# Nanobody variants against the Facklamia Veg protein

Target, the Veg protein from Facklamia: MPKDLVAIKSMLDERVGEEIIVTVQMGRKKKRERRGTLAETYRSIFVVDLKEEDNIDRISFSYRDVLTNSVEIEF

Starting binder, a 117-residue nanobody (VHH): QLQLVESGGGLVQAGGSLRLSCTASGSTYFMGWFRQGPGKEREFVAVIYVRDGRTYYVDSVKGRFTISRDNAKNTLYLQMNSLKSEDTAVYYCAALPGNPYFLKVYWGKGTRVTVSS

Co-folded model of the target and the binder:
């Protein structure tokens, strides 16, 4: 596990199953915000289930995506 | 909104020393230093975990750089000794806020370090 990512993974590990708001950065001043659930954490990635009307999107992100602000998580 | 302000960068000869500082506007879970050299991607340098004081370094700086933190001043330091030309980079402070409801890494604007041979 890369040392710069340990804190991020640790915080996510503790909160698997919680409802979340995920914000994905699409570019400067472009954001997509969705509600969902923190489903699973793995060594290199975590998985979220995001709600979109009648659908659920299962999407993975790397812990580096959090470090670089590509994704933000609100509990 | 966590704000981070770096300082301490400058021009220094190889073998010299500099101390970088980063002041955070609020509580943090971890703080760290990253750097981006000319034509390179941003790379990890060092991190300190606020609760237990654990520190980690990239191998290329071990024994030369020391990360530390003054809790009362909410200030992160990087003592850089035995500087080499390969240490030339913009150094960025990064922090994860202590807010239990929000997982977002904040970045400073950077401070430039130039090591001349």
């Amino acid at each position: 596990m890369p040392k710069d990512l340990v804190a991020i993974k640790s915080m996510l590990d503790e909160r698997v199953g919680e409802e979340i708001i995920v914000t994905v950065q699409m570019g400067r001043k472009k954001k997509r915000e969705r509600r969902g659930t923190l489903a699973e954490t793995y060594r290199s990635i975590f998985v979220v289930d995001l709600k979109e009307e009648d659908n659920i999107d299962r999407i993975s992100f790397s812990y580096r995506d959090v470090l670089t602000n590509s994704v933000e998580i609100e509990f | 909104q966590l704000q981070l302000v770096e300082s301490g960068g400058g021009l220094v000869q190889a073998g010299g020393s500099l101390r970088l500082s980063c002041t955070a506007s609020g509580s943090t879970y971890f703080m760290g230093w990253f750097r981006q050299g000319p034509g390179k991607e941003r790379e990890f340098v060092a991190v300190i975990y606020v609760r237990d004081g654990r520190t980690y370094y990239v191998d290329s700086v071990k024994g030369r750089f020391t990360i530390s933190r003054d809790n009362a001043k909410n200030t992160l330091y990087l003592q850089m000794n035995s500087l080499k030309s390969e240490d030339t980079a913009v150094y960025y402070c990064a922090a994860l806020p202590g807010n239990p409801y929000f997982l977002k890494v904040y970045w400073g604007k950077g401070t430039r370090v130039t090591v001349s041979s």

The site includes the target's helical residues from Lys3 to Arg15, a second helical patch at Val66 and Leu67, loop residue Asn69, and a strand from Glu72 to Glu74 that leads into Phe75. Numbering is sequential along each chain and follows no antibody scheme.

All structures and outcomes here are computed predictions, not measurements. Every mutation is in the binder, and each trial is compared with the parent, the best design so far.

## Trial 1

Binder Tyr29 rests on target Ala7 and Met11, while binder Val47 grazes target Lys3. Does Tyr29Ile/Val47Ile raise predicted binding?

Result: It does, and both mutations are carried forward. Ile29 packs against target Met11, Ile47 reaches target Asp4, and binder Phe44 leaves target Lys3. Less bulk at 29 or more reach at 47 could explain the gain, but the trial cannot separate them.

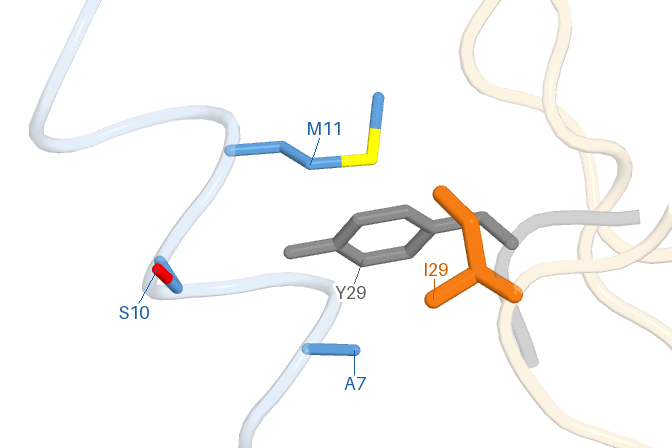
Tyr29Ile beside target Ala7, Ser10 and Met11, with the old side chain gray, the new one orange and target residues blue. The close-ups each come from a single predicted structure, whose polar contacts are dashed; the text follows the consensus of the predictions, so the two can differ.

## Trial 2

Binder Asn99 has no steady contact. Binder Leu103 nestles among target Met11, Leu12, Val66 and Ile73, pairing backbones with Ile73. What would you expect Asn99Glu/Leu103Val to do to binding?

Result: It is predicted to weaken binding greatly, so the parent stays. Glu99 only brushes target Met11. Val103 keeps the backbone hydrogen bond and meets target Phe75, but stops packing against Val66 and Ile73. Valine may be too short for this hydrophobic pocket, though Glu99 could share the blame.

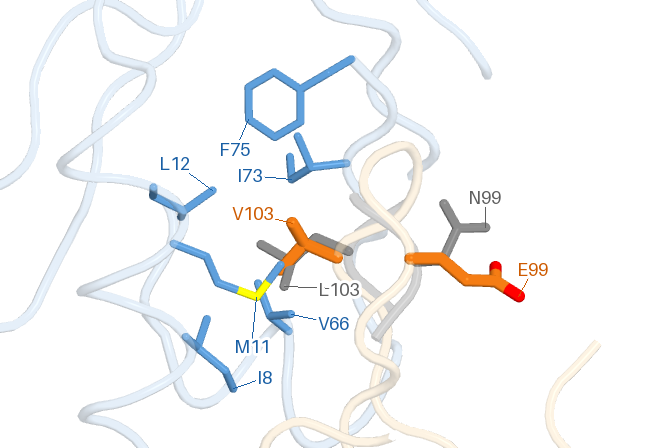
Asn99Glu/Leu103Val with target Ile8, Met11, Leu12, Val66, Ile73 and Phe75.

## Trial 3

Binder Leu96 lightly touches target Ala7, Ile8 and Met11, and binder Tyr101 pairs backbones with target Phe75. Does Leu96Trp/Tyr101Phe improve modelled affinity?

Result: No, modelled affinity drops sharply, and neither mutation is kept. There is no reliable bound structure from which to read contacts. Tryptophan may crowd the target helix, but its effect is not isolated.

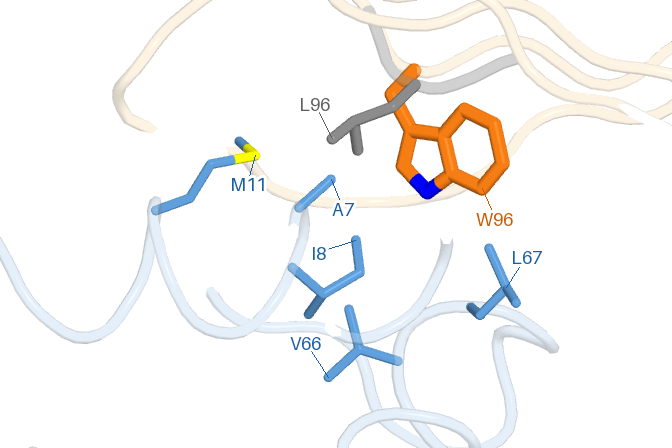
Leu96Trp with target Ala7, Ile8, Met11, Val66 and Leu67.

## Trial 4

Binder Phe102 lies across target Glu72 and Glu74. Can you say whether Phe102Ile raises predicted binding?

Result: It does, and Ile102 joins the parent. It packs against target Glu74 alone, while neighbouring binder Leu103 gains contact with target Ile8. Beta-branched residues favor extended backbones, so isoleucine may help seat Leu103 beside the target strand.

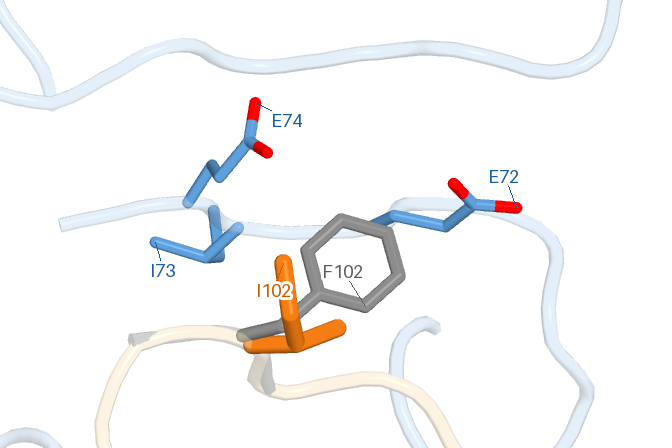
Phe102Ile with target Glu72, Ile73 and Glu74.

## Trial 5

The backbone of binder Pro100 hydrogen-bonds to target Arg15. Binder Lys104 touches target Asn69 and forms a salt bridge with target Glu72, close to the target's positive Lys31. What should Pro100Trp/Lys104Tyr do to computed binding?

Result: Computed binding is far weaker, and the parent stands. Trp100 keeps the bond and packs against target Arg15 and Phe75. Tyr104 hydrogen-bonds to target Asn69, but the salt bridge is gone, and binder Leu103 loses target Ile8. These losses plausibly outweigh the added contacts.

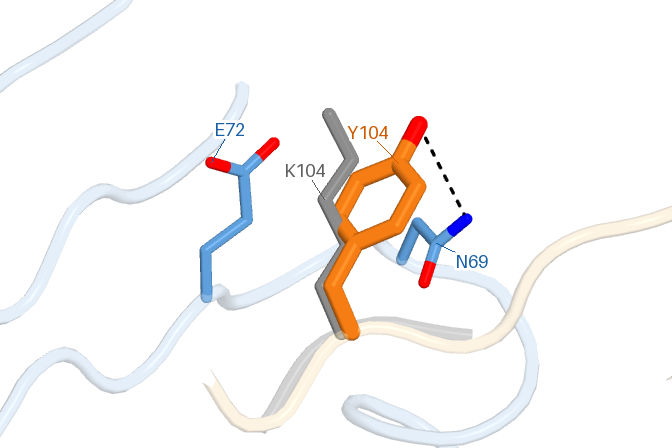
Lys104Tyr with target Asn69 and Glu72.

## Trial 6

Binder Tyr101 holds target Phe75 backbone to backbone. Does Tyr101Asn improve predicted affinity?

Result: No, predicted affinity is about steady, and Tyr101 stays. Asn101 preserves the backbone bond, touches target Phe75 and hydrogen-bonds to target Arg15. The main chain seems to matter more here than the aromatic ring.

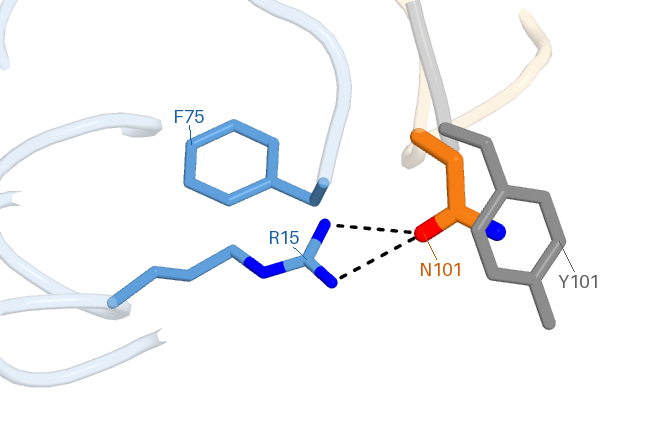
Tyr101Asn with target Arg15 and Phe75.

## Trial 7

In the current parent, binder Ile29 only skims target Ala7 and Met11. Does Ile29Val raise modelled binding?

Result: It does, and Val29 is carried forward. It retains just a faint touch on target Ala7, so no new contact explains the gain. A small side chain may simply fit more easily beside the helix.

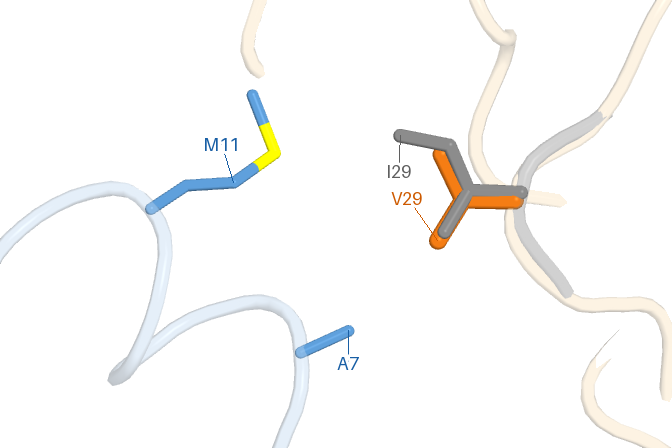
Ile29Val with target Ala7 and Met11.

## Trial 8

Binder Phe30 sits on target Ala7, and binder Lys104 pairs with target Glu72. What would you expect of Phe30Leu/Lys104Glu?

Result: Predicted binding is much weaker, and the parent is unchanged. No trustworthy pose emerges. Glu104 would probably repel target Glu72, and Leu30 may cover target Ala7 less well than a flat ring does.

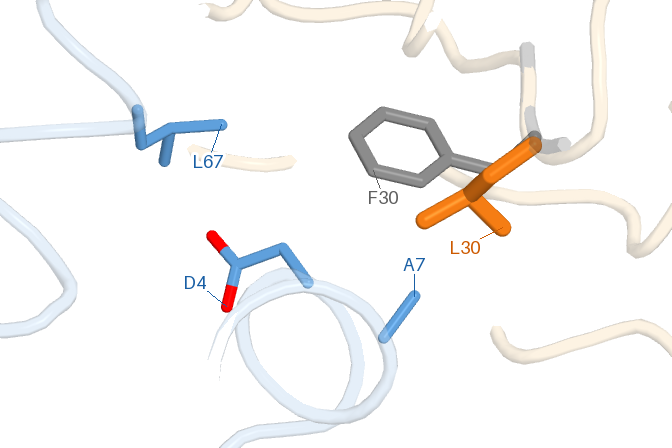
Phe30Leu, with the variant laid onto the parent's pose, beside target Asp4, Ala7 and Leu67.

## Trial 9

Binder Tyr49 hydrogen-bonds to the backbone of target Lys3. Binder Val105 contacts target Leu67, and its backbone bonds to target Asn69. Does Tyr49Val/Val105Tyr improve computed affinity?

Result: No, computed affinity falls steeply, and both mutations are dropped. Val49 has no steady contact, while Tyr105 keeps valine's contacts and adds target Ile8. Binder Phe44, Tyr57 and the like-charged Lys62 now lie by target Lys3, and binder Ile102 loses target Glu74. This suggests a shifted interface, which either mutation could cause.

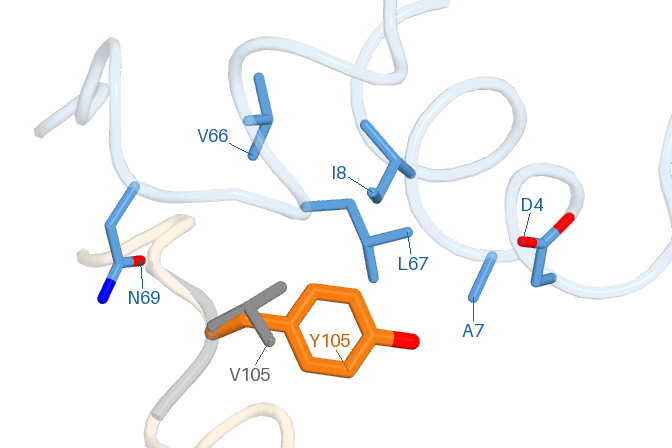
Val105Tyr with target Asp4, Ala7, Ile8, Val66, Leu67 and Asn69.

## Trial 10

Binder Val105 engages target Leu67 and Asn69. Does Val105Met alone raise predicted binding?

Result: It doesn't; it lowers predicted binding greatly, so Val105 stays. Met105 still touches target Leu67 but loses the backbone bond to Asn69. Binder Phe34 and Phe44 leave target Asp4, Phe44 meets target Met1 and Pro2, and binder Tyr49 loses its bond to target Lys3. The longer side chain apparently pushes the binder out of position.

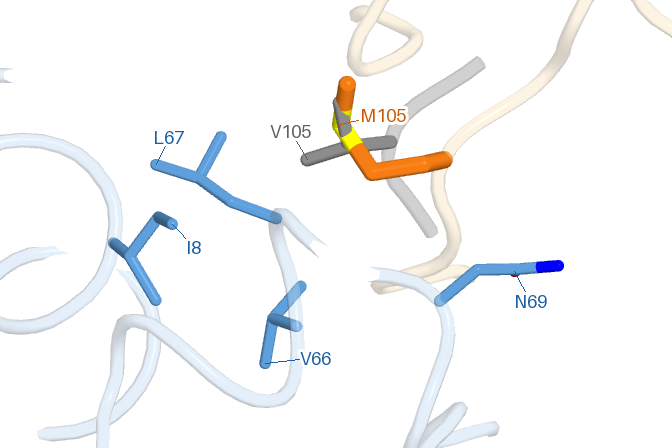
Val105Met with target Ile8, Val66, Leu67 and Asn69.

## Trial 11

Binder Ile47 leans on target Asp4, and binder Lys104 makes its salt bridge with target Glu72. What might Ile47Val/Lys104Glu do to modelled binding?

Result: Modelled binding weakens severely, and the parent stands. The bound arrangement is uncertain, as in trial 8. The shared charge reversal is the natural suspect, although neither trial tests it alone.

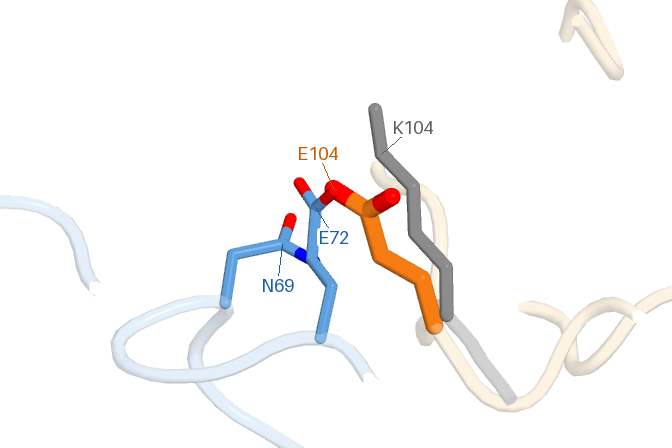
Lys104Glu, with the variant laid onto the parent's pose, beside target Asn69 and Glu72.

## Trial 12

Binder Leu96 grazes target Ala7 and Met11, and the backbone of binder Tyr101 bonds to target Phe75. Does Leu96His/Tyr101Met improve predicted affinity?

Result: No, predicted affinity drops a long way, and neither mutation is kept. No dependable pose is found. Since position 101 tolerates asparagine, suspicion leans toward the polar histidine facing a nonpolar surface.

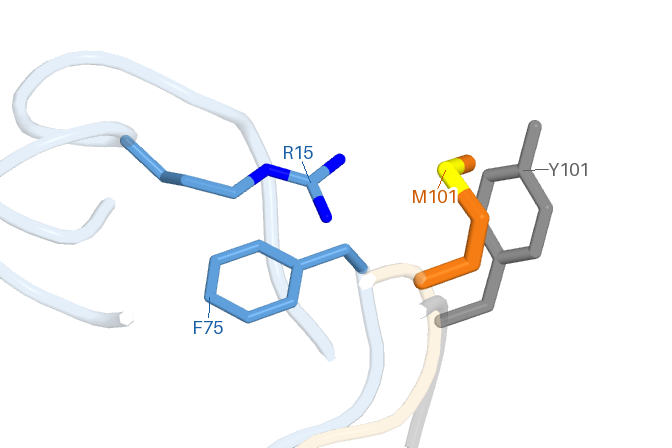
Tyr101Met with target Arg15 and Phe75.

## Trial 13

Binder Leu96 lies just within reach of target Ala7 and Met11, while binder Val105 meets target Leu67 and Asn69. Can you say whether Leu96Met/Val105Leu raises computed binding?

Result: It doesn't; computed binding is far lower, and the parent stays. The variant cannot be placed confidently on the target. Both residues remain hydrophobic, which suggests that shape matters at one or both positions.

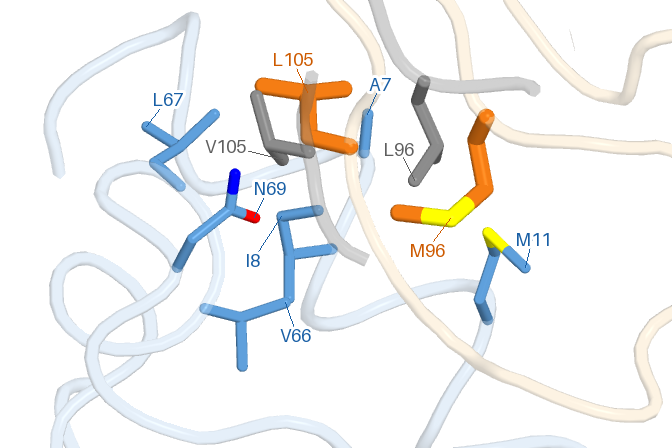
Leu96Met/Val105Leu with target Ala7, Ile8, Met11, Val66, Leu67 and Asn69.

## Trial 14

Binder Arg51 makes no lasting contact, whereas binder Val105 holds target Leu67 and Asn69. What would you expect of Arg51Ser/Val105Ile?

Result: Predicted binding weakens greatly, and both mutations are dropped. Ser51 also lacks a steady partner. Ile105 keeps valine's contacts and adds target Ile8, and binder Tyr49 gains target Ala7, but binder Ile102 loses target Glu74. Even one extra carbon at 105 may be too much, though an indirect effect of Ser51 remains possible.

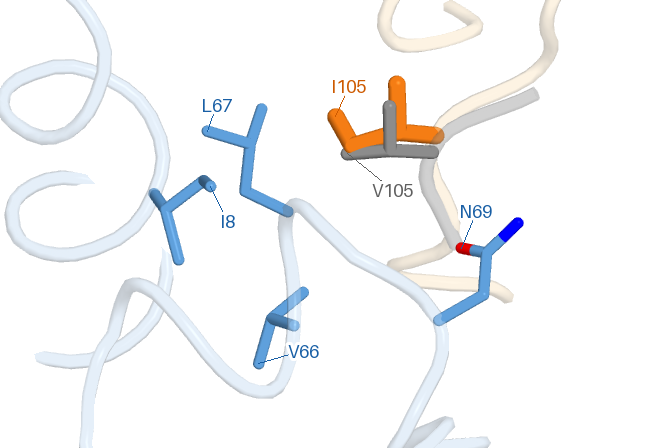
Val105Ile with target Ile8, Val66, Leu67 and Asn69.

## Trial 15

The backbone of binder Pro100 accepts a hydrogen bond from target Arg15. Does Pro100Asn improve modelled affinity?

Result: No, modelled affinity drops, and Pro100 stays. Asn100 loses that bond and finds no steady replacement, although binder Tyr49 gains packing on target Ala7. Proline's ring may help orient the backbone, but it is not the only way, since Trp100 keeps the bond in trial 5.

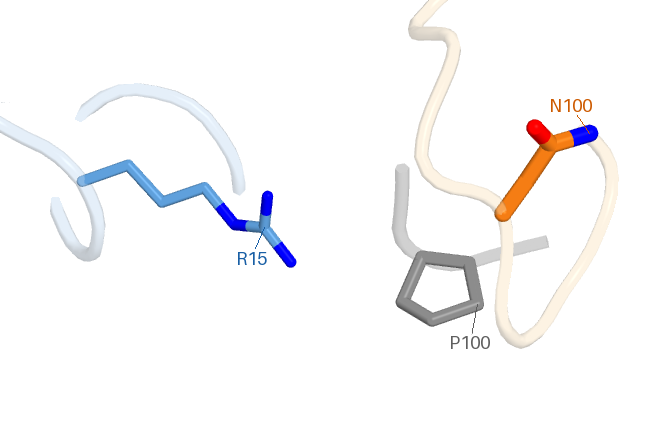
Pro100Asn with target Arg15.

## Trial 16

Binder Phe30 covers target Ala7, and binder Val105 contacts target Leu67 and Asn69. Does Phe30Leu/Val105Leu raise predicted binding?

Result: It doesn't; it lowers predicted binding sharply, and the parent stands. The pose is too uncertain to interpret. Crowding at 105 would fit the earlier trials, but losing the ring at 30 may also contribute.

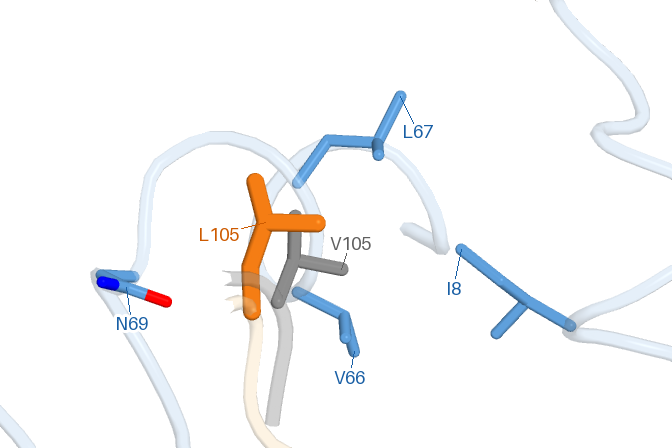
Val105Leu with target Ile8, Val66, Leu67 and Asn69.

## Trial 17

Binder Tyr49 bonds to the backbone of target Lys3. What, if anything, should Tyr49Gln do to computed binding?

Result: Computed binding becomes far weaker, so Tyr49 stays. Gln49 loses the bond and merely brushes target Val6, while binder Leu103 loses target Ile8. Glutamine can form hydrogen bonds, but probably lacks the reach and rigidity of tyrosine.

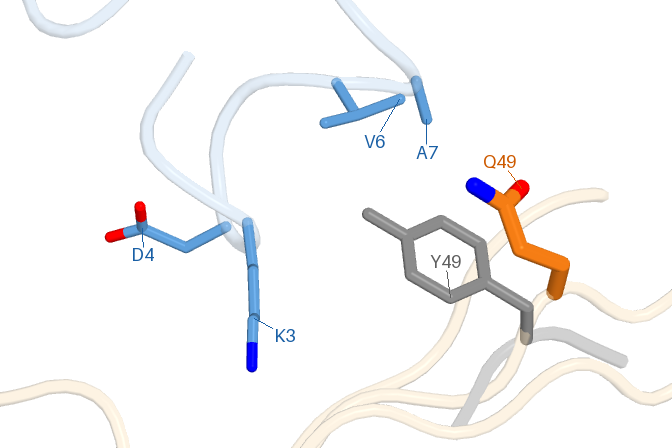
Tyr49Gln with target Lys3, Asp4, Val6 and Ala7.

## Trial 18

Binder Val29 faintly touches target Ala7, and binder Ile102 rests on target Glu74. Does Val29Tyr/Ile102Arg improve predicted affinity?

Result: No, predicted affinity drops heavily, and neither mutation is kept. Tyr29 packs against target Ala7 and Met11, Arg102 forms a salt bridge with target Glu74, and binder Tyr49 and Leu96 gain helix contacts. These additions do not explain the loss. Each mutation does, however, remove a residue that helped on its own in trial 4 or 7.

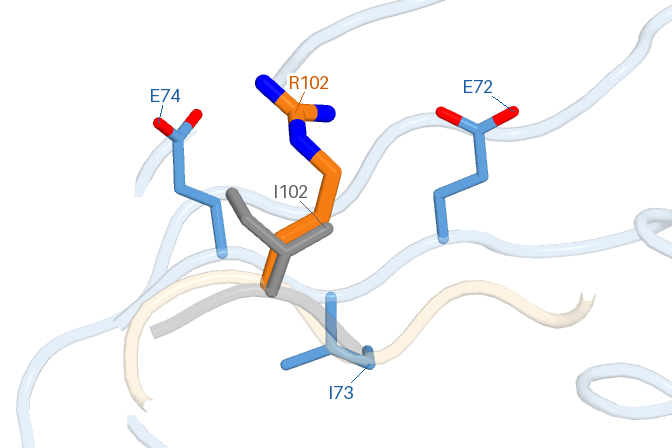
Ile102Arg with target Glu72, Ile73 and Glu74.

## The final design

The best design is the variant from trial 7. It differs from the start by Tyr29Val/Val47Ile/Phe102Ile and is predicted to bind far better.

Final sequence: QLQLVESGGGLVQAGGSLRLSCTASGSTVFMGWFRQGPGKEREFVAIIYVRDGRTYYVDSVKGRFTISRDNAKNTLYLQMNSLKSEDTAVYYCAALPGNPYILKVYWGKGTRVTVSS

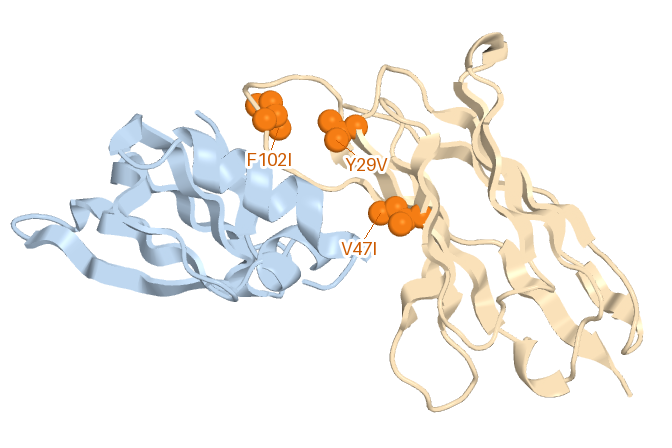
The whole final complex, with the target pale blue, the binder pale orange and the side chains that differ from the start as orange spheres.

## What this target wants from a binder

The predictions favor a binder loop that runs along the target strand, with binder 101 and 103 pairing backbones with target Phe75 and Ile73. Binder Leu103 fills the hydrophobic pocket formed by target Ile8, Met11, Leu12, Val66 and Ile73. Around it, they favor proline at 100 facing target Arg15, isoleucine at 102, lysine at 104 opposite target Glu72, and compact valine at 105 against target Leu67. Position 101 accepts either tyrosine or asparagine.

On the helices, the favored design has binder Tyr49 reaching the backbone of target Lys3, a small valine at 29, and Ile47 on target Asp4, though Ile47 is never tested alone. Binder aromatics Phe30, Phe34, Phe44, Tyr56 and Trp107 cover target Lys3, Asp4, Ala7 and Leu67; of these, only Phe30 is varied.

The predictions argue against methionine at 105, glutamine at 49 and asparagine at 100. Less certainly, because the evidence comes from paired mutations, they disfavor other large residues at 105, a shorter side chain at 103, loss of the positive charge at 104, and replacement of Leu96 or Phe30. Extra contacts alone are a poor guide, since several variants gain them while losing predicted affinity.